The target is an SCP2 sterol-binding domain-containing protein from Actinomycetota, possibly just one domain of it.

Target sequence: MTTGTSERRRSPAAAFFDDLAGRGCEPLLKNVSGTIRFDLDDGGRVEHWSVSIDEGDVAVSHSRARADAVIRLAKSTFEGMIGGRVNAMAATLRGELVAEGDLSLMTMFQRVFPGPAGT

Starting minibinder: SSSEEELEALLLRLYYAGKSGPDKVQKVIEKAKKILKKLYEEFPGKPAHPLFLRFMFSLLDKLEKAVKKGDKEEVRQLLRDLPDMIRAFIEAQR

The two are predicted to dock like this:
């Protein structure tokens, strides 16, 4: 293990949202419109990631404003979802996360899981 | 349970409907609704069932609308979402 530098990496969750925002238009969400907010609990600190979708055009912010759907879960669980290790819908049905509002928005958004590794 | 077996068989029906065309997709939508109604009647009060049913009926409604619009790509996506939801439900029951 040799690093040579002290560069920091963003968390997998932050990298996911930054990548999603950088796409602009997400084809898997082209018929999807609405706002979904993820409240990620990281050891008692809650990160807010608001995803606004307008027929596939995605914008991401840290807004705490009302959203059409709000998903609350441990950050580690979310990172398992984007890594392909956790089935998002099964976790929801087992009560491992709290989903409020437009549940169809959540099921359509989950199309972008897993991450780019193709698992 | 017999409703869970019908859900598993529905996976095959969804797969073949996706390869067949809009008339077959509509028939599978109606079959799915009947199975889900039976599931509701068999297991009232279980925590996972009401949420699963809400997800499924919402997805089926969107699928039916996509079929009527002739939106082939949205139909394809929803025919992947529905089996994923069924598998998630079966997994959550273990």
């Amino acid at each position: 293990m040799t690093t040579g530098t002290s560069e920091r990496r963003r968390s997998p969750a932050a990298a996911f949202f930054d990548d999603l925002a950088g796409r602009g238009c997400e084809p898997l969400l082209k018929n999807v419109s609405g706002t979904i907010r993820f409240d990620l609990d990281d050891g008692g600190r809650v990160e807010h990631w608001s995803v606004s979708i307008d027929e596939g055009d995605v914008a991401v912010s840290h807004s705490r404003a009302r959203a059409d759907a709000v998903i609350r879960l441990a950050k580690s669980t979310f990172e398992g979802m984007i890594g392909g290790r956790v089935n998002a819908m099964a976790a929801t049905l087992r009560g491992e996360l709290v989903a409020e509002g437009d549940l169809s928005l959540m099921t359509m958004f989950q199309r972008v899981f897993p991450g780019p590794a193709g698992t | 349970s017999s409703s869970e077996e019908e859900l598993e068989a529905l996976l095959l029906r969804l797969y073949y409907a996706g390869k067949s065309g809009p008339d077959k997709v509509q028939k599978v939508i109606e079959k799915a609704k009947k199975i889900l109604k039976k599931l509701y009647e068999e297991f009232p009060g279980k925590p996972a069932h009401p949420l699963f049913l809400r997800f499924m009926f919402s997805l089926l409604d969107k699928l039916e609308k996509a079929v009527k619009k002739g939106d082939k790509e949205e139909v394809r996506q929803l025919l992947r979402d529905l089996p994923d939801m069924i598998r998630a439900f079966i997994e959550a029951q273990r």

All structures and outcomes here come from computation, and none has been measured in an experiment.

## Variant 1: F52M + E74W

The binder's F52 rests against target L93, while its E74 hydrogen-bonds to target N31 and forms a salt bridge with R111. What does F52M + E74W do?

Prediction: The variant comes out far behind the starting design, with no reliable binding arrangement. Losing an aromatic ring at one site or replacing a charge with bulk at the other could be responsible.

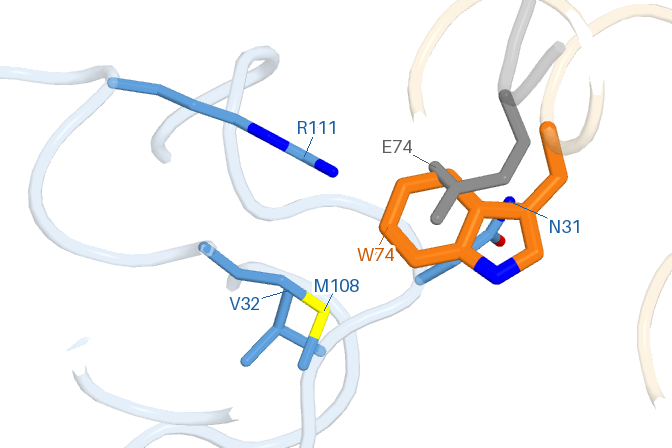
E74W near target N31, V32, M108 and R111, with the old side chain gray, the new one orange and target residues blue. The close-ups each come from a single predicted structure, whose polar contacts are dashed; the text counts only contacts that most of the models share.

## Variant 2: A48F + E74L

Binder A48, in a loop, only grazes target L93, and E74 has its polar links to N31 and R111. How do two hydrophobic replacements, A48F + E74L, fare?

Prediction: The modelled interface deteriorates sharply. F48 lies against target L93 and L74 still touches N31, but leucine can form neither a hydrogen bond nor a salt bridge with its side chain. Binder E91 also loses its salt bridge to target R94. These losses may outweigh the added packing.

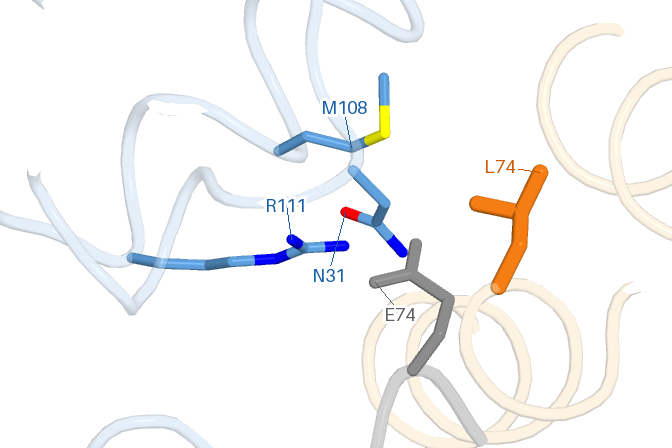
E74L beside target N31, M108 and R111.

## Variant 3: L51H

L51, on the binder's third helix, sits against target T92 and L93. What happens with L51H?

Prediction: This mutation is computed to be strongly unfavorable, leaving no dependable pose. Histidine's polar ring is probably a poor substitute for leucine on this largely hydrophobic patch.

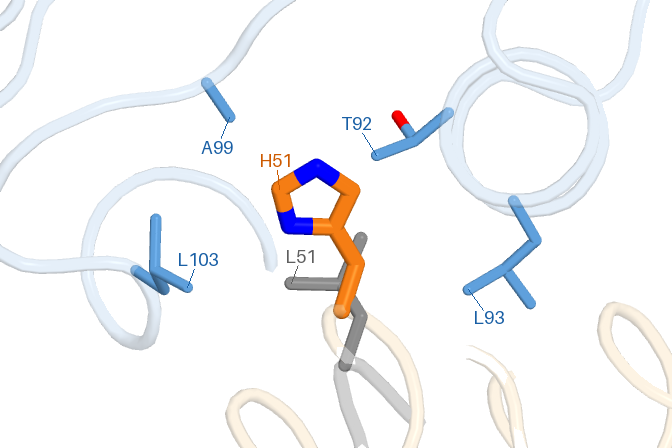
L51H among target T92, L93, A99 and L103.

## Variant 4: E73D + Q77K

On the binder's fourth helix, E73 touches target K30, and Q77 brushes L28 and R111. What is the effect of E73D + Q77K?

Prediction: The pair falls far behind, and the binder cannot be placed with confidence. Lysine could be repelled by target R111, though the shorter acid at 73 may also contribute.

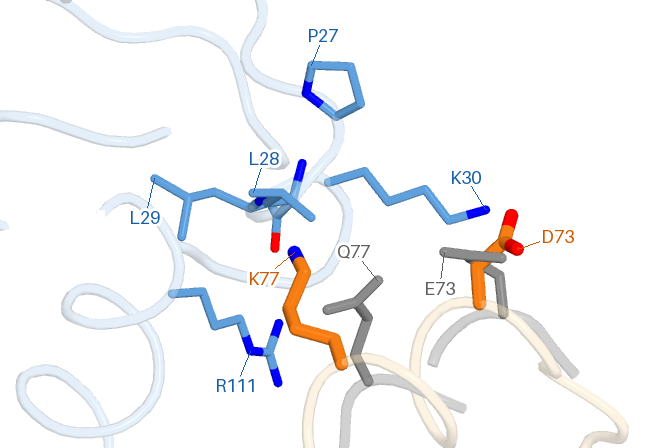
Q77K and E73D, laid onto the earlier design's pose, near target P27, L28, L29, K30 and R111.

## Variant 5: D71N

The binder's loop residue D71 hydrogen-bonds to target N31. Does removing its charge with D71N matter?

Prediction: The modelled interface improves, making this the best design so far. N71 keeps the hydrogen bond, so a neutral amide seems sufficient here. Binder L59 gains contact with target S104, and Q77 with R111, while F55 loses some packing and E74 its salt bridge. These mixed shifts do not clearly explain the gain.

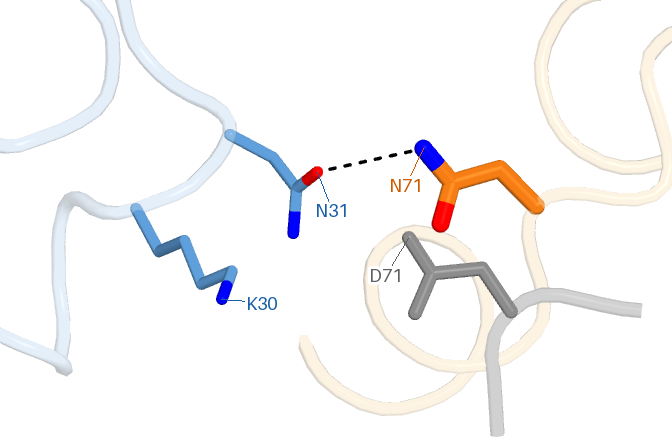
D71N next to target K30 and N31.

## Variant 6: E73F + R80D

Binder E73 now only skims target P27, K30 and N31, and R80 has no lasting contact with the target. Where does E73F + R80D land?

Prediction: It comes out behind the best design so far. F73 leans on target K30, and D80 makes no stable contact. The ring may suit this polar edge poorly, or the charge reversal may disturb the binder's own helix.

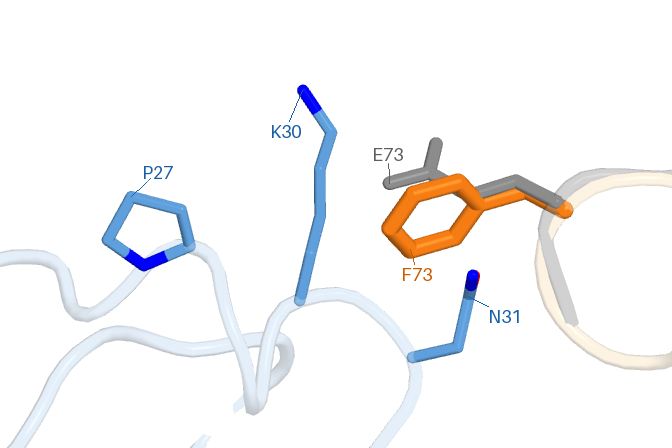
E73F beside target P27, K30 and N31.

## Variant 7: L78T

The binder's L78 makes only glancing contact with target M108 and R111. What follows from L78T?

Prediction: The modelled interface deteriorates badly. T78 has no steady hold on the target, binder L59 and K62 lose contact with target S104, and E74 stops packing against N31. Leucine may support the surrounding interface in a way the smaller, more polar threonine cannot.

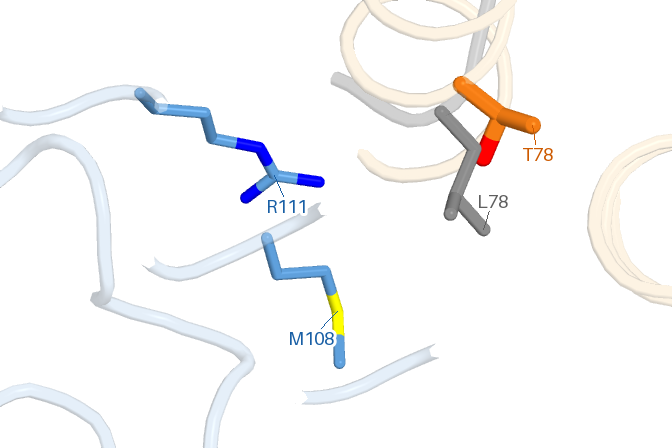
L78T near target M108 and R111.

## Variant 8: A48G + H49F

Binder A48 lightly touches target L93, and H49, at the start of the third helix, has no consistent target contact. How does A48G + H49F compare?

Prediction: The variant comes out ahead, and both mutations join D71N in the best design so far. G48 still only grazes target L93, and F49 makes no steady contact. Farther away, binder Q77 gains a hydrogen bond to the backbone of target L28, while A92 loses touch with L93. The benefit may be indirect, through loop shape or internal packing, and neither mutation can be credited alone.

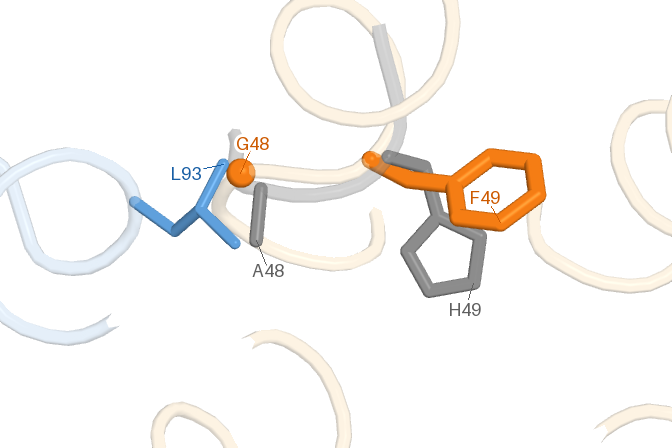
A48G and H49F near target L93.

## Variant 9: E74D + M85F

Binder E74 now lies against target N31, and M85 against target M89 and L93. What changes with E74D + M85F?

Prediction: The result is about level, so neither mutation is kept. D74 hydrogen-bonds to target N31 as binder N71 loses its own bond there. F85 keeps contact with target M89 and trades L93 for T107. With gains and losses elsewhere too, the changes appear to cancel.

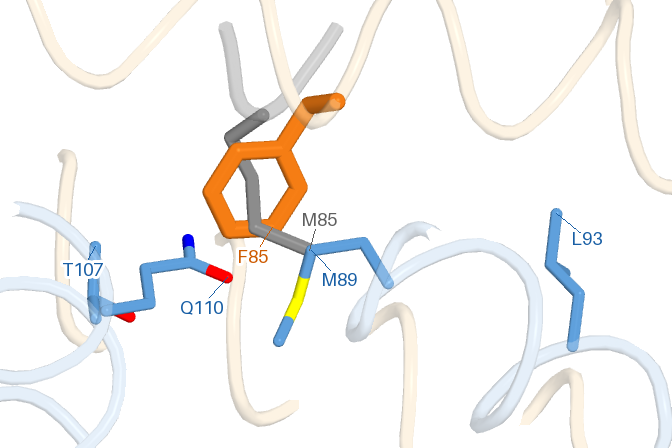
M85F among target M89, L93, T107 and Q110.

## Variant 10: L59P

L59, within the binder's third helix, touches target S104 and T107. What does L59P bring?

Prediction: The mutation is computed to be highly unfavorable, and no convincing complex emerges. Proline removes leucine's reach and lacks the backbone NH needed for helical hydrogen bonding, so it may distort a helix that faces the target.

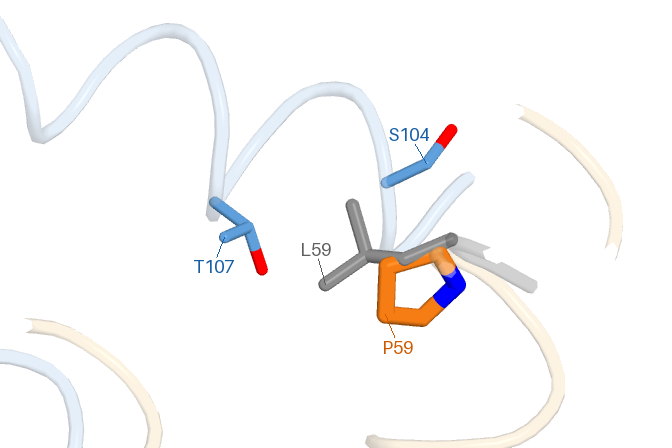
L59P, laid onto the earlier design's pose, beside target S104 and T107.

## Variant 11: L59I + E74K

Binder L59 meets target S104 and T107, and E74 meets N31. How does the design respond to L59I + E74K?

Prediction: It comes out a long way behind. I59 touches only target T107. K74 still contacts N31, but the hydrogen bonds from binder N71 to target N31 and from Q77 to the L28 backbone disappear. A positive charge near target R111 is one possible cause, and isoleucine's different branching is another.

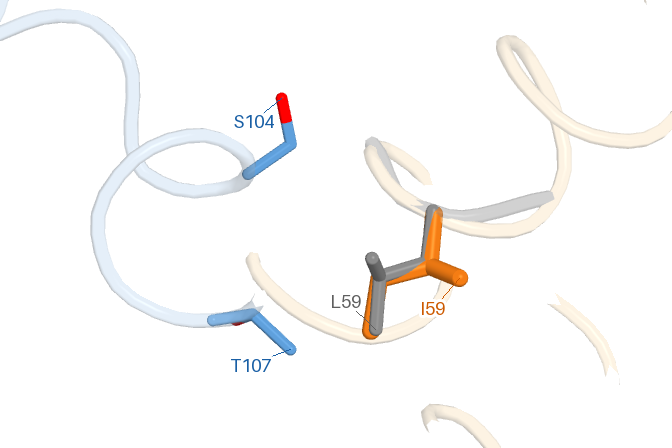
L59I next to target S104 and T107.

## Variant 12: R54I + L78G

The binder's R54 lies along target L103, while L78 brushes M108 and R111. What comes of R54I + L78G?

Prediction: The modelled interface deteriorates severely, with no trustworthy pose. Glycine removes the side chain at 78 and tends to weaken helices, which fits the earlier setback with L78T. The role of R54I cannot be separated out.

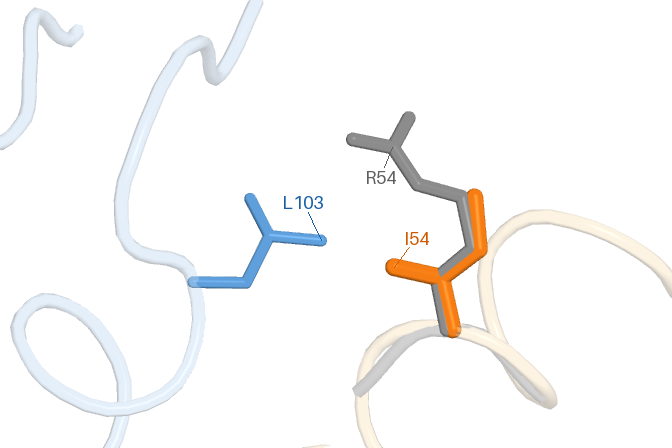
R54I, laid onto the earlier design's pose, beside target L103.

## Variant 13: E30K

E30, on the binder's second helix, makes no regular contact with the target. Does the charge reversal E30K make a difference?

Prediction: The modelled interface is essentially unchanged, and the mutation is not carried forward. The new lysine also stays clear of the target, which probably explains why either charge serves.

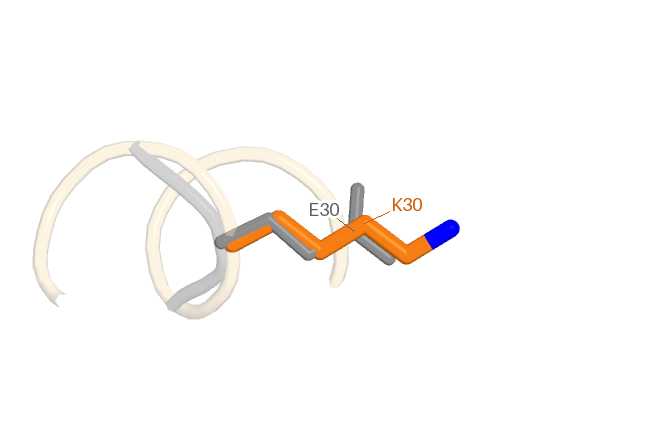
E30K on the binder, with no target residue close enough to draw.

## Variant 14: L59A + Q77R

Binder L59 contacts target S104 and T107. Q77 hydrogen-bonds to target N31, R111 and the backbone of L28. What is the outcome of L59A + Q77R?

Prediction: The pair is computed to be very unfavorable, and the binder's placement becomes uncertain. Alanine removes most of leucine's bulk, while arginine may disrupt the hydrogen bonds and repel target R111. As with Q77K, a positive residue at 77 accompanies a large setback, but neither was tried alone.

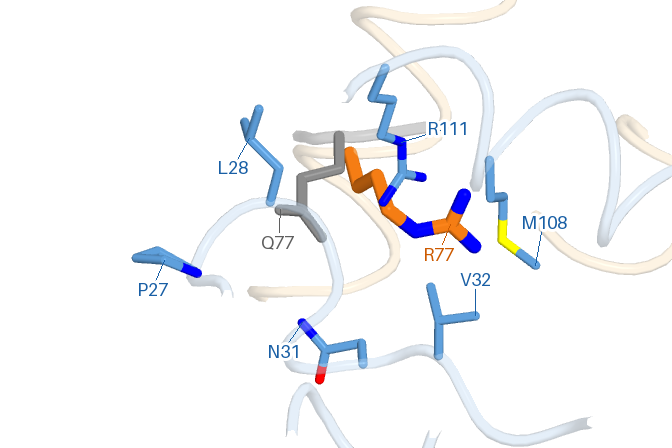
Q77R, laid onto the earlier design's pose, among target P27, L28, N31, V32, M108 and R111.

## Variant 15: R87I

R87, on the binder's fourth helix, has no persistent partner on the target. How does R87I perform?

Prediction: It comes out roughly even, and R87 stays. Isoleucine finds no partner either, so its hydrophobic surface apparently adds nothing to the interface.

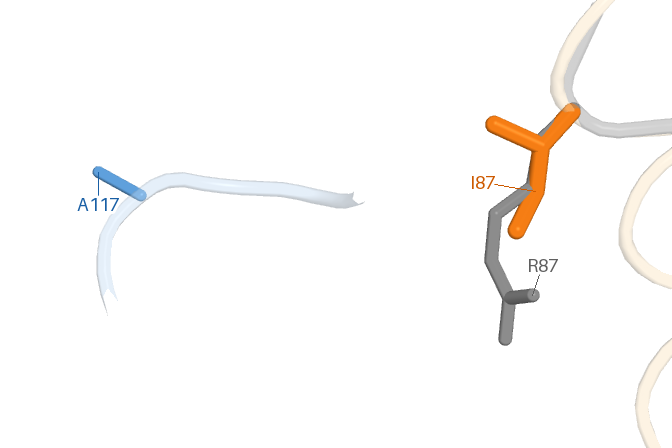
R87I with target A117.

## Variant 16: S58A + A92E

Binder S58 hydrogen-bonds to the backbone of target S104, and A92 touches target A90. What does S58A + A92E do to the interface?

Prediction: The modelled interface improves, and both mutations enter the best design so far. A58 gives up the hydrogen bond but nestles against target L103 and S104. E92 contacts target A90 and L93 and forms a salt bridge with R94.

Elsewhere, binder G48 gains a backbone-to-backbone hydrogen bond with target L93, L51 moves from L93 to L97 and V98, and L59 loses its contacts with S104 and T107. Closer packing at 58 and the new charge pair could each help.

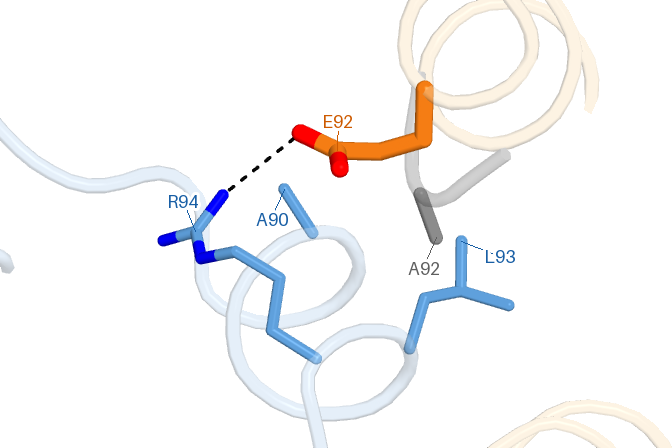
A92E beside target A90, L93 and R94.

## Variant 17: E74Q + A88T

Binder E74 rests on target N31, and A88 lightly touches target N87, M89, A90 and L93. How does E74Q + A88T turn out?

Prediction: The variant comes out behind and is not kept. Q74 still touches target N31, T88 presses against M89 and A90, and contact with T107 passes from binder F55 to L59. Threonine may crowd the site, or the lost charge at 74 may matter, but the contacts do not settle it.

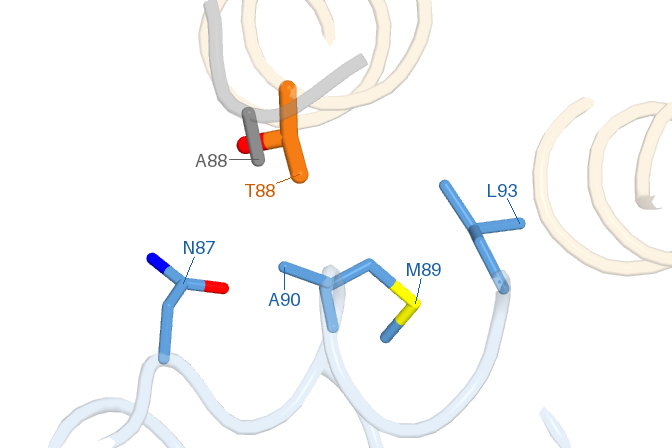
A88T among target N87, M89, A90 and L93.

## What this target wants

The best design overall is variant 16, carrying A48G + H49F + S58A + D71N + A92E. It comes out far ahead of the start in the prediction, with a confidently modelled interface.

Final sequence: SSSEEELEALLLRLYYAGKSGPDKVQKVIEKAKKILKKLYEEFPGKPGFPLFLRFMFALLDKLEKAVKKGNKEEVRQLLRDLPDMIRAFIEEQR

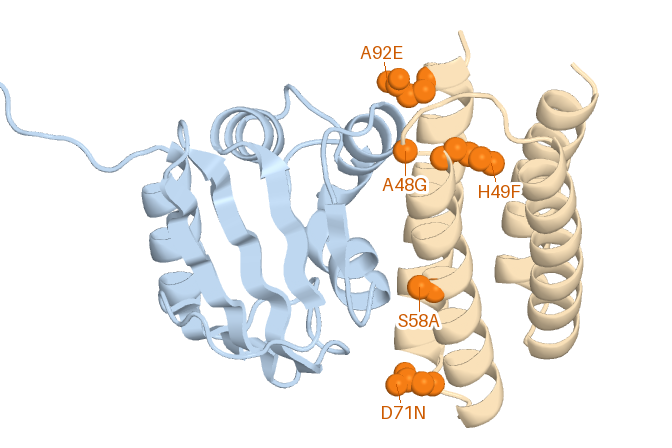
The whole final complex, with the target pale blue, the binder pale orange and the side chains that differ from the start as orange spheres.

The predictions favor hydrophobic side chains at binder positions 51, 52, 55 and 85, covering the target surface around M89, T92, L93, L97, L103 and T107. Leucine at 78, against target M108, matters more than its initially light contact suggests. Leucine is also the safest choice at 59, perhaps for supporting the helix, since it ends without a steady target contact. Small residues fit at 48 and 58, although each arrived with a second mutation.

Around this core, the modelled binder places acids opposite the target's arginines: D81 with R111, and E92 with R94. Near target N31 and R111, the predictions favor asparagine at binder position 71, glutamine at 77 and an acid at 74, though the last two were only ever changed alongside other positions.

They argue against histidine at 51, proline at 59, shrinking L78 and, less certainly, positive charge at 74 or 77. The mutations tried at binder positions 30 and 87, which lack steady target contact, leave the predicted binding about the same.